Editing a minibinder against an archaeal dephospho-CoA kinase

The target was a GTP-dependent dephospho-CoA kinase, or possibly one domain of it, from an unclassified Candidatus Bathyarchaeota organism. The site consisted mostly of loops, with a few helical residues and a little strand. All structures and effects on binding described here are estimates from computer prediction, not measurements.

Target sequence: MNPLPDRKVTPIRVLTPNLRKRLKSPLGVLIRGHPDRTVRRLKEIMDDECPTELVSVGDEVSKSMIERGIVPRVLIVDGKIMRKPVTPIRVDVDHVLRVRNPAGRITEDAFSGVREAFKMDGRVKVLVDGEEDLLTLPAILNAPPGSFVVYGQPREGIVLVRVTDEAKEMARRIVEEMEEKKD

Starting binder, 70 residues: MPKISYSEFLELLHRLARGARTAEDREAFVAQLRKFLSEEDAERLREKLRSGKLRQRDQYPFARAAARAQ

Computed backbone of the complex, before any changes:
Amino acid sequence: MNPLPDRKVTPIRVLTPNLRKRLKSPLGVLIRGHPDRTVRRLKEIMDDECPTELVSVGDEVSKSMIERGIVPRVLIVDGKIMRKPVTPIRVDVDHVLRVRNPAGRITEDAFSGVREAFKMDGRVKVLVDGEEDLLTLPAILNAPPGSFVVYGQPREGIVLVRVTDEAKEMARRIVEEMEEKKD
Amino acid sequence: MPKISYSEFLELLHRLARGARTAEDREAFVAQLRKFLSEEDAERLREKLRSGKLRQRDQYPFARAAARAQ
């Protein structure tokens, strides 16, 4: 008898169709426009509010910020971040944490990896095998209060989430509304 | 004390930290940044840089201090 394949007994959070529709709306302030405009606006807000830390979720927004001189402390990307010949920044990350996160889900592996990234003091890249967009929620939950979490809104611009107690509560409720699944 | 924004300070600090290879480079680093900081914060920056204890996370409090010292 062949052994059964390993199965994941750890609960996974899976988007429901209703929640998927709701999450098409921005979780924070939508800043519309081309990256030059959106990053310039982000700098203005950073200068007004002096956030605790900066976090990015998504390859394109991470690249846009880095190219324009804003380097997040924690970057959550799927490994498609393109090397930019203008500023090869090998010293820009101190740690790479690899997690698996299939589309439409948040795995315990991904939760744990994001949590660990925020415990580190260095610059951390969370490298996602799968899709990273839902990891905005663990990022909000684990980022220090007063931080900025920035993610891309396809075809529109970027979204700025101010990490307040209210934002953390919102993120917690969204995760709780996801369907728990066993494998 | 010259004015600098939070984001400008972070950019400057990141650029200078990449170039700080010798003790002289590190002192020039501090000299450039201290003009935006109080004496107390400038000394704190010098100590962290000299001891090798300046972490990426530490740069944000210095940027906030520089923006407030205007």
């Amino acid at each position: 008898m062949n052994p059964l394949p390993d199965r994941k007994v750890t609960p996974i959070r899976v988007l429901t169709p209703n929640l998927r529709k709701r999450l098409k709306s921005p979780l924070g302030v939508l800043i519309r426009g081309h990256p030059d405009r959106t990053v310039r606006r982000l700098k203005e807000i950073m200068d007004d509010e002096c956030p605790t830390e900066l976090v990015s979720v998504g390859d394109e927004v991470s690249k846009s910020m880095i190219e324009r001189g804003i380097v997040p402390r924690v970057l959550i990307v799927d490994g498609k971040i393109m090397r930019k010949p203008v500023t090869p920044i090998r010293v820009d990350v101190d740690h790479v944490l690899r997690v698996r996160n299939p589309a439409g889900r948040i795995t315990e592996d991904a939760f744990s990896g994001v949590r660990e990234a925020f415990k580190m003091d260095g610059r951390v890249k969370v490298l996602v095998d799968g899709e990273e967009d839902l990891l905005t929620l663990p990022a909000i939950l684990n980022a220090p209060p007063g931080s900025f979490v920035v993610y891309g809104q396809p075809r529109e611009g970027i979204v700025l989430v101010r990490v307040t107690d209210e934002a953390k509560e919102m993120a917690r409720r969204i995760v709780e509304e996801m369907e728990e699944k066993k494998d | 004390m010259p004015k600098i924004s939070y984001s400008e300070f972070l950019e400057l600090l990141h650029r200078l930290a990449r170039g700080a290879r010798t003790a002289e480079d590190r002192e020039a680093f501090v000299a450039q940044l201290r003009k935006f900081l109080s004496e107390e914060d400038a000394e704190r920056l010098r100590e962290k840089l000299r001891s090798g204890k300046l972490r990426q996370r530490d740069q944000y409090p210095f940027a906030r201090a520089a923006a407030r010292a205007q």

The binder's helix 1 lay near target Lys43, Met46 and Asp47, while helix 4 met target Cys50 to Leu54, Arg73 and Asp121 to Arg123. Each candidate was made from, and compared with, the best design so far, called the reference. Edits always name binder residues.

The first candidate, p.Tyr6Lys with p.Gln56Leu and p.Arg57Glu, was predicted to impair binding severely. It could not be placed reliably on the target. Tyr6 had rested against target Met46, Cys50 and Pro51, Gln56 had hydrogen-bonded to target Arg123, and Arg57 had formed salt bridges with target Glu53 and Asp121. A glutamate facing those acids might be repelled, though no edit was isolated.

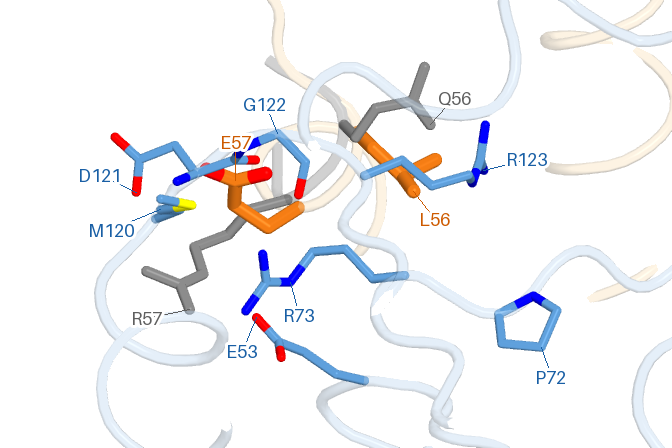
Edits p.Arg57Glu and p.Gln56Leu, overlaid on the reference pose near target Glu53, Asp121 and Arg123, with old side chains gray, new ones orange and target residues blue. Here and below, any dashes link polar atoms that lie close in one sampled model; the description keeps to bonds found in a majority of the models.

With p.Leu10Tyr and p.Glu11Tyr, predicted affinity fell sharply, and the binder's position became uncertain. Leu10 had only grazed target Met46 and Leu54, while Glu11 had paired with target Lys43. The bulky rings may have crowded helix 1 off the surface.

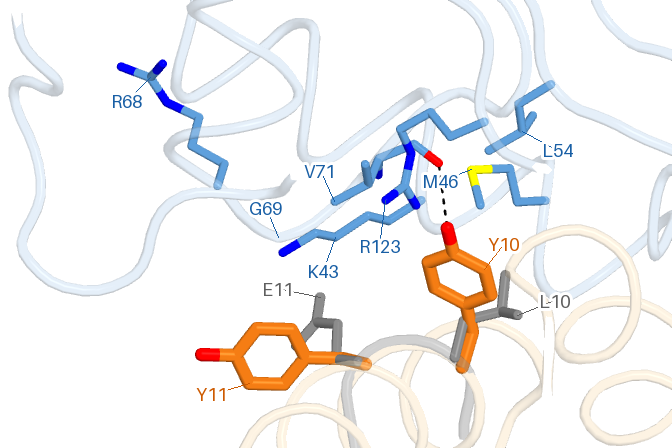
Edits p.Glu11Tyr and p.Leu10Tyr near target Lys43, Met46 and Leu54.

Combining p.Ser7Ala, p.Tyr60Pro and p.Arg64Met was computed to be highly unfavorable, and gave no dependable complex. The original side chains had all made hydrogen bonds: Ser7 to target Asp47, Tyr60 to the backbone of target Arg73, and Arg64 to that of target Pro51 and Thr52. The replacements lacked those donors, and proline could also have distorted helix 4.

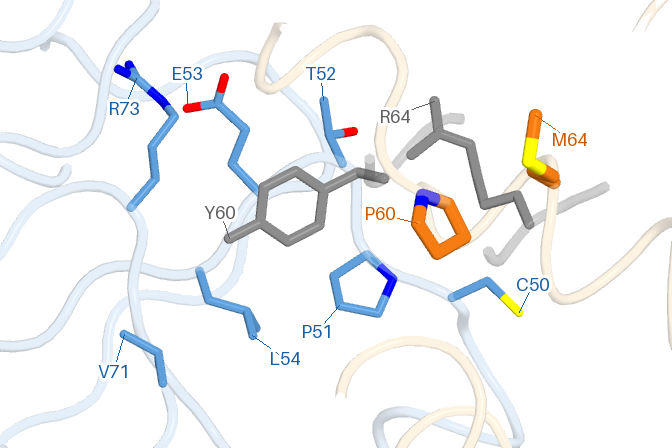
Edits p.Tyr60Pro and p.Arg64Met, overlaid on the reference pose near target Pro51, Thr52 and Arg73.

The edits p.Ser5Asp, p.Arg18Val and p.Arg64Lys were predicted to weaken binding greatly, leaving the new contacts undetermined. Ser5 had hydrogen-bonded to target Asp47, which an aspartate might repel, and lysine may not have reproduced Arg64's bonds to the target backbone. Arg18 had merely brushed target Asp92.

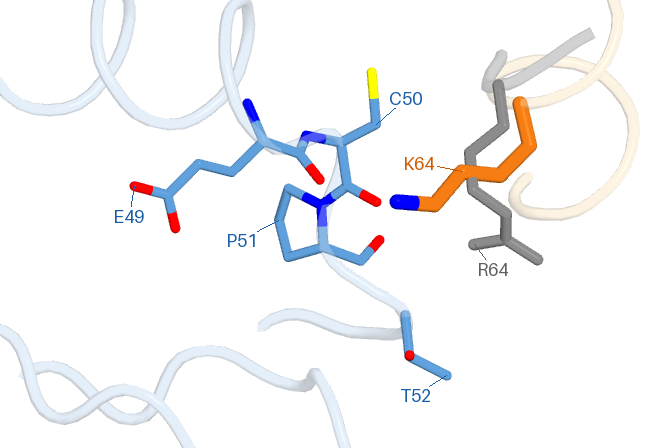
Edit p.Arg64Lys, overlaid on the reference pose near target Cys50, Pro51 and Thr52.

Pairing p.Ser5Lys with p.Ser7Thr was predicted to improve binding, and this candidate became the reference. Lys5 lost serine's hydrogen bond to target Asp47 but still lay against it. Thr7 kept its bonds to that aspartate and added packing with target Met46 and Ile70. Threonine's extra methyl plausibly filled space while preserving the hydroxyl, although Lys5 may also have contributed.

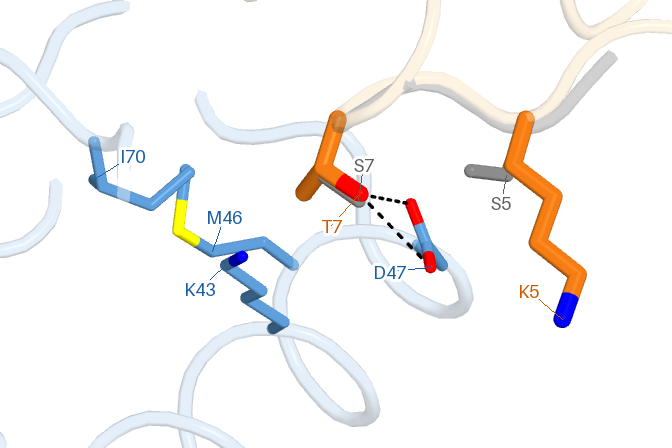
Edits p.Ser7Thr and p.Ser5Lys near target Lys43, Met46, Asp47 and Ile70.

At the same positions, p.Lys5His and p.Thr7Lys were predicted to be strongly deleterious. No trustworthy arrangement emerged. A long, positive side chain probably fitted poorly where Thr7 had nestled beside target Lys43, but the effect of His5, next to target Asp47, could not be separated.

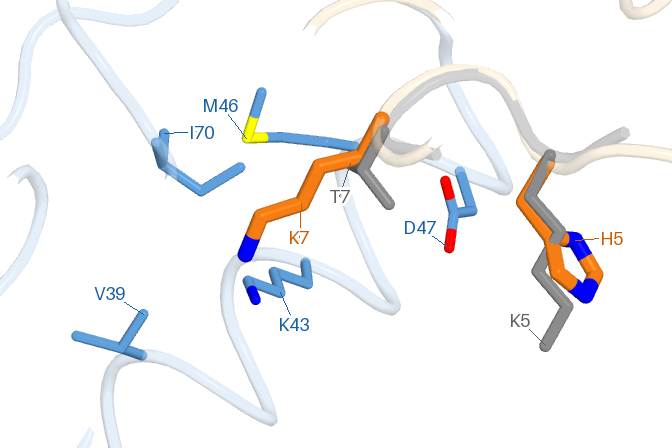
Edits p.Thr7Lys and p.Lys5His, overlaid on the reference pose near target Lys43 and Asp47.

Predicted affinity rose with p.His14Gln and p.Arg50Met, and both were carried forward. His14 had leaned on target Val71, whereas Gln14 only skimmed target Gly69, Val71 and Arg123. Position 50, in helix 3, had no lasting target contact with either side chain. The contacts did not explain the gain.

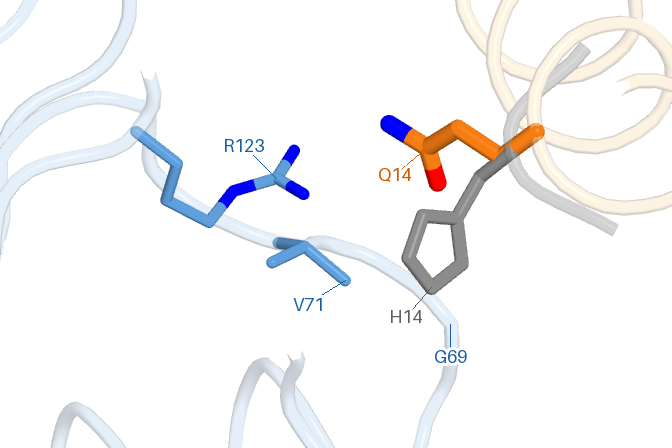
Edit p.His14Gln near target Gly69, Val71 and Arg123.

The candidate carrying p.Ala20Ile, p.Gln56Glu and p.Ala67Val was predicted to strengthen binding and became the reference. Glu56 turned a hydrogen bond with target Arg123 into a salt bridge and also met target Arg73, a setting that should suit an acid. Val67 packed against target Cys50, which alanine had hardly reached, while loop residue Ile20 stayed off the interface. Elsewhere, Gln14 gained a hydrogen bond to the backbone of target Val71, and Arg18 paired with target Asp94 despite nearing the positive Arg123. Arg64 lost its bond to target Thr52. No single edit could be credited.

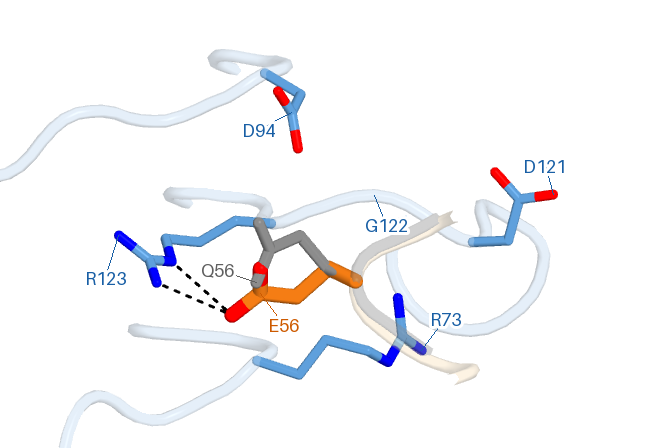
Edit p.Gln56Glu near target Arg73, Asp121 and Arg123.

Together, p.Glu11Gly, p.Arg55Tyr and p.Gln59Leu were predicted to be neutral, so the reference stood. Gly11 gave up the salt bridge with target Lys43 and the packing with target Gly69 and Ile70, suggesting these were dispensable, unless other changes compensated. Tyr55 rested on target Asp121 as arginine had, Leu59 made no persistent contact, and Arg64 regained its bond to target Thr52.

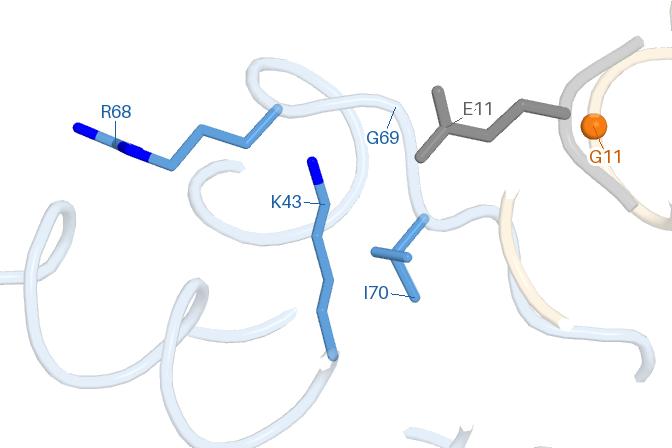
Edit p.Glu11Gly near target Lys43, Gly69 and Ile70.

Predicted affinity was essentially unchanged by p.Gly19Gln and p.Arg55Tyr. Position 19 remained clear of the target. Loop residue 55 had packed against target Asp121 without a salt bridge, which may be why its charge could be spared.

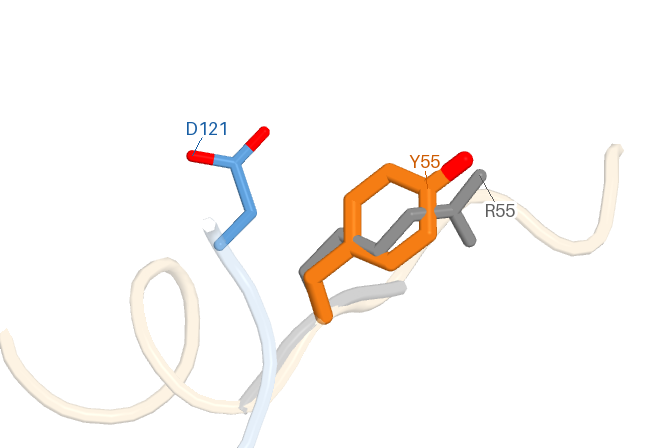
Edit p.Arg55Tyr beside target Asp121.

The pair p.Lys5Ser and p.Thr7Glu was computed to be unfavorable. Ser5 restored its hydrogen bond to target Asp47, but Glu7 lost threonine's side-chain bond there and its packing with target Ile70. Gln14 and Arg18 also lost their bonds to the target. An acid beside target Asp47 was a plausible cause.

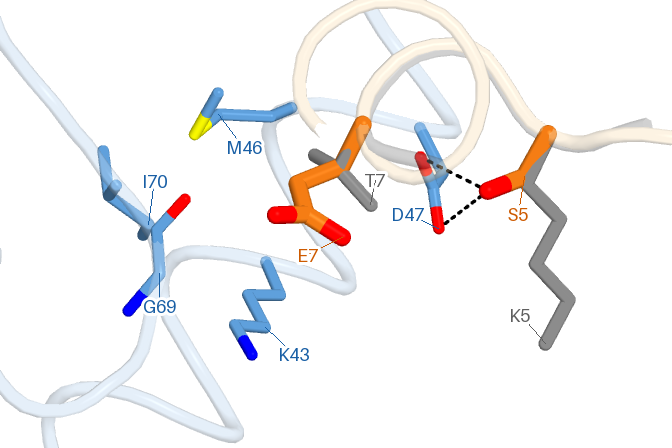
Edits p.Thr7Glu and p.Lys5Ser near target Lys43, Asp47 and Ile70.

Introducing p.Tyr6Ile and p.Arg55Lys was predicted to impair binding greatly. Ile6 still touched target Met46 and Cys50 but lost both the packing and the hydrogen bond with target Pro51, and the Gln14 and Arg18 bonds disappeared. Lys55 kept its contact with target Asp121, so the loss of tyrosine's reach and hydroxyl seemed the likelier explanation.

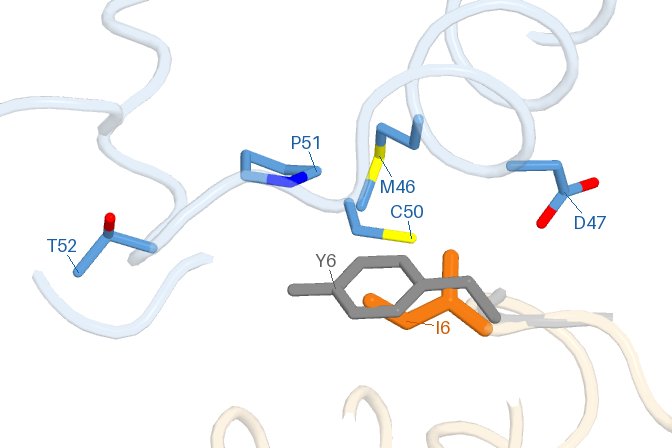
Edit p.Tyr6Ile near target Met46, Cys50 and Pro51.

For p.Arg55Tyr with p.Pro61Ala, the predicted effect was neutral. Tyr55 again lay on target Asp121, and position 61 did not engage the target. Arg64 moved its backbone bond from target Pro51 to Thr52, and Tyr60 gained one to target Val71, apparently without net benefit.

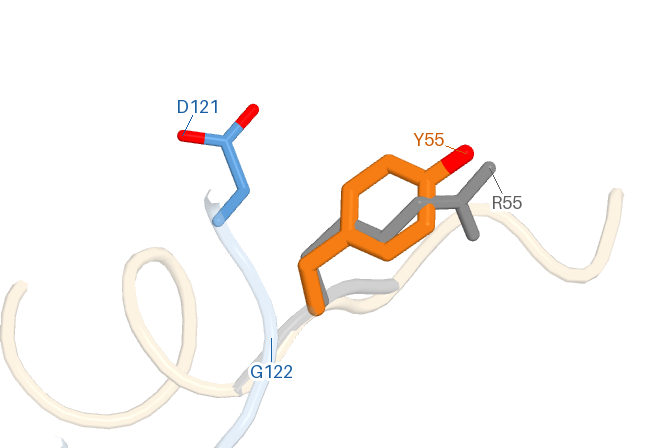
Edit p.Arg55Tyr near target Asp121 and Gly122.

The combination of p.Ser38Arg, p.Ser51Ala and p.Arg55Tyr left predicted binding about the same. Binder positions 38 and 51 lay outside the interface, and Tyr55 kept the usual contact with target Asp121. Arg18 settled against target Arg123, while Thr7 slipped off target Ile70.

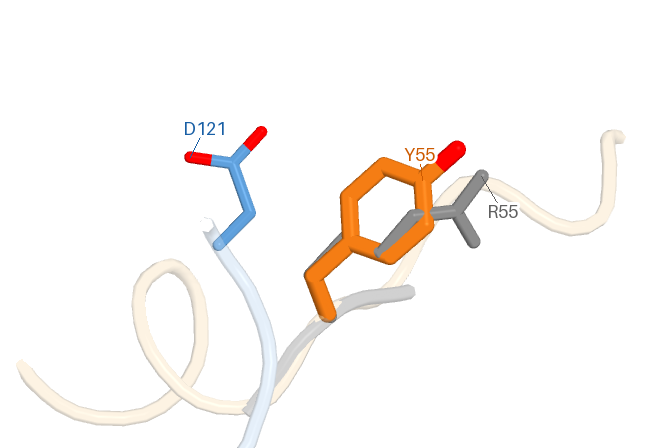
Edit p.Arg55Tyr next to target Asp121.

With p.Thr7Tyr, p.Arg18Glu and p.Glu56Tyr, predicted affinity fell steeply. Tyr7 bonded to the backbone of target Gly69 but lost the side-chain bond to Asp47 and the packing with Met46. Glu18 touched target Pro88 instead of pairing with Asp94. Tyr56 traded the salt bridge with target Arg123 for a bond to the Val71 backbone. The new hydrogen bonds seemingly could not offset these losses.

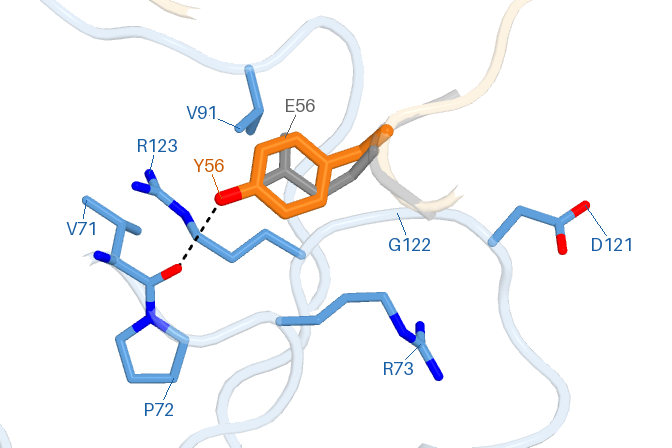
Edit p.Glu56Tyr near target Val71, Arg73 and Arg123.

The edits p.Gln14His and p.Glu56Ser were computed to make little difference. His14 returned to packing against target Val71, Ser56 hydrogen-bonded to target Arg123, and Arg18 lost its pairing with target Asp94. Neither the Glu56 nor the Arg18 salt bridge therefore appeared essential.

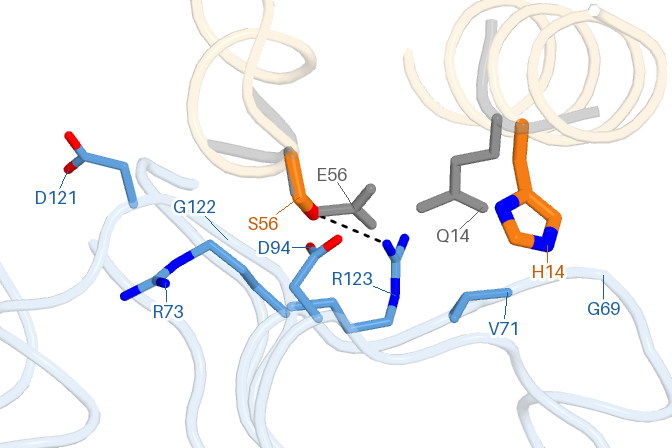
Edits p.Glu56Ser and p.Gln14His near target Val71, Arg73 and Arg123.

A candidate with p.Gly19Gln, p.Ser38Arg and p.Ser51Ala was predicted to be neutral, as might be expected of positions with no sustained target contact before or after. Arg64 gained a bond to target Thr52, and Thr7 lost touch with target Ile70.

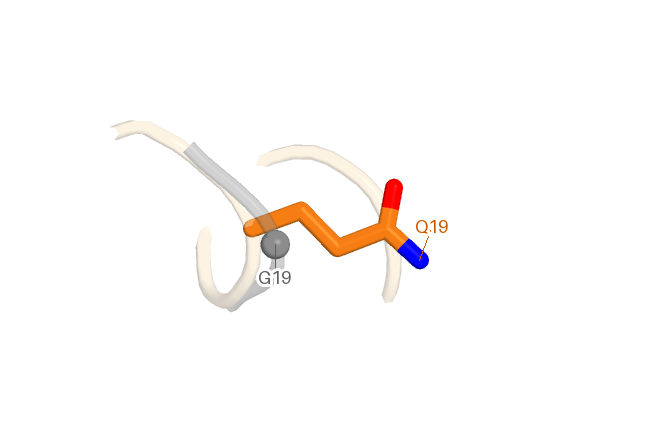
Edit p.Gly19Gln, with no target residue close enough to draw.

Making p.Glu11Gln and p.Arg57Asn was predicted to weaken binding. Gln11 exchanged the salt bridge with target Lys43 for a bond to the Gly69 backbone. Asn57 bonded to target Gly122 but lost the salt bridge with Glu53 and the bonds to the Phe118 and Asp121 backbone. The Gln14 and Arg18 bonds also went. Since glycine had been tolerated at position 11, losing arginine's length and charge was the more probable cause.

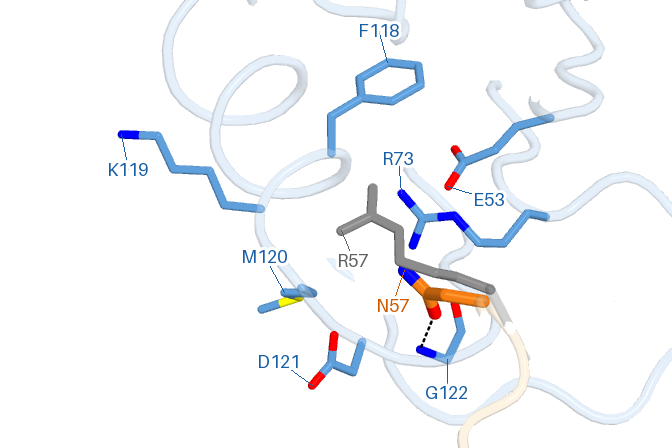
Edit p.Arg57Asn near target Glu53, Phe118, Asp121 and Gly122.

The best design overall was the reference containing p.Ser5Lys, p.Ser7Thr, p.His14Gln, p.Ala20Ile, p.Arg50Met, p.Gln56Glu and p.Ala67Val. It was predicted to bind far better than the starting binder, with a confidently modelled interface.

Final sequence: MPKIKYTEFLELLQRLARGIRTAEDREAFVAQLRKFLSEEDAERLREKLMSGKLRERDQYPFARAAVRAQ

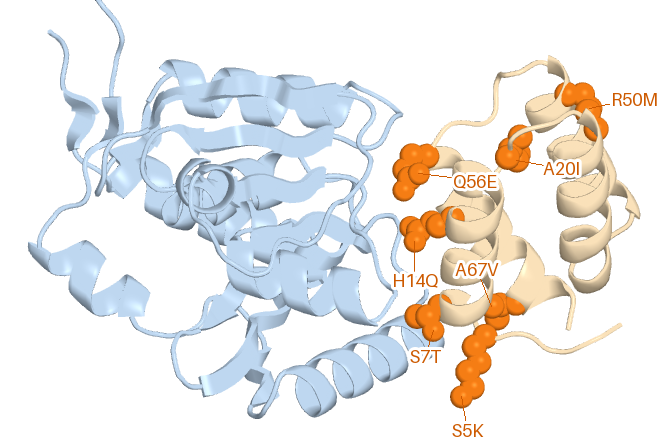
The final complex, with the target pale blue, the binder pale orange and side chains that differ from the start as orange spheres.

Although edits always came in groups, the predictions favored a recognizable pattern. On helix 1, they favored tyrosine at position 6, reaching target Pro51, and a small hydroxyl side chain at 7, preferably threonine, against target Met46 and Asp47. On helix 4, they favored Arg57 toward target Glu53 and a hydrogen-bond acceptor, such as glutamate or serine, at 56 toward target Arg123. Tyr60 along target Thr52 to Leu54, and Arg64 and Val67 by target Cys50, completed the interface. Positions 14 and 55 were more forgiving, and position 11 tolerated glycine. The predictions argued against acids facing target Asp47 or Glu53, long or bulky residues at 7, paired aromatic rings at 10 and 11, proline at 60, and replacing Tyr6, Arg57 or Arg64.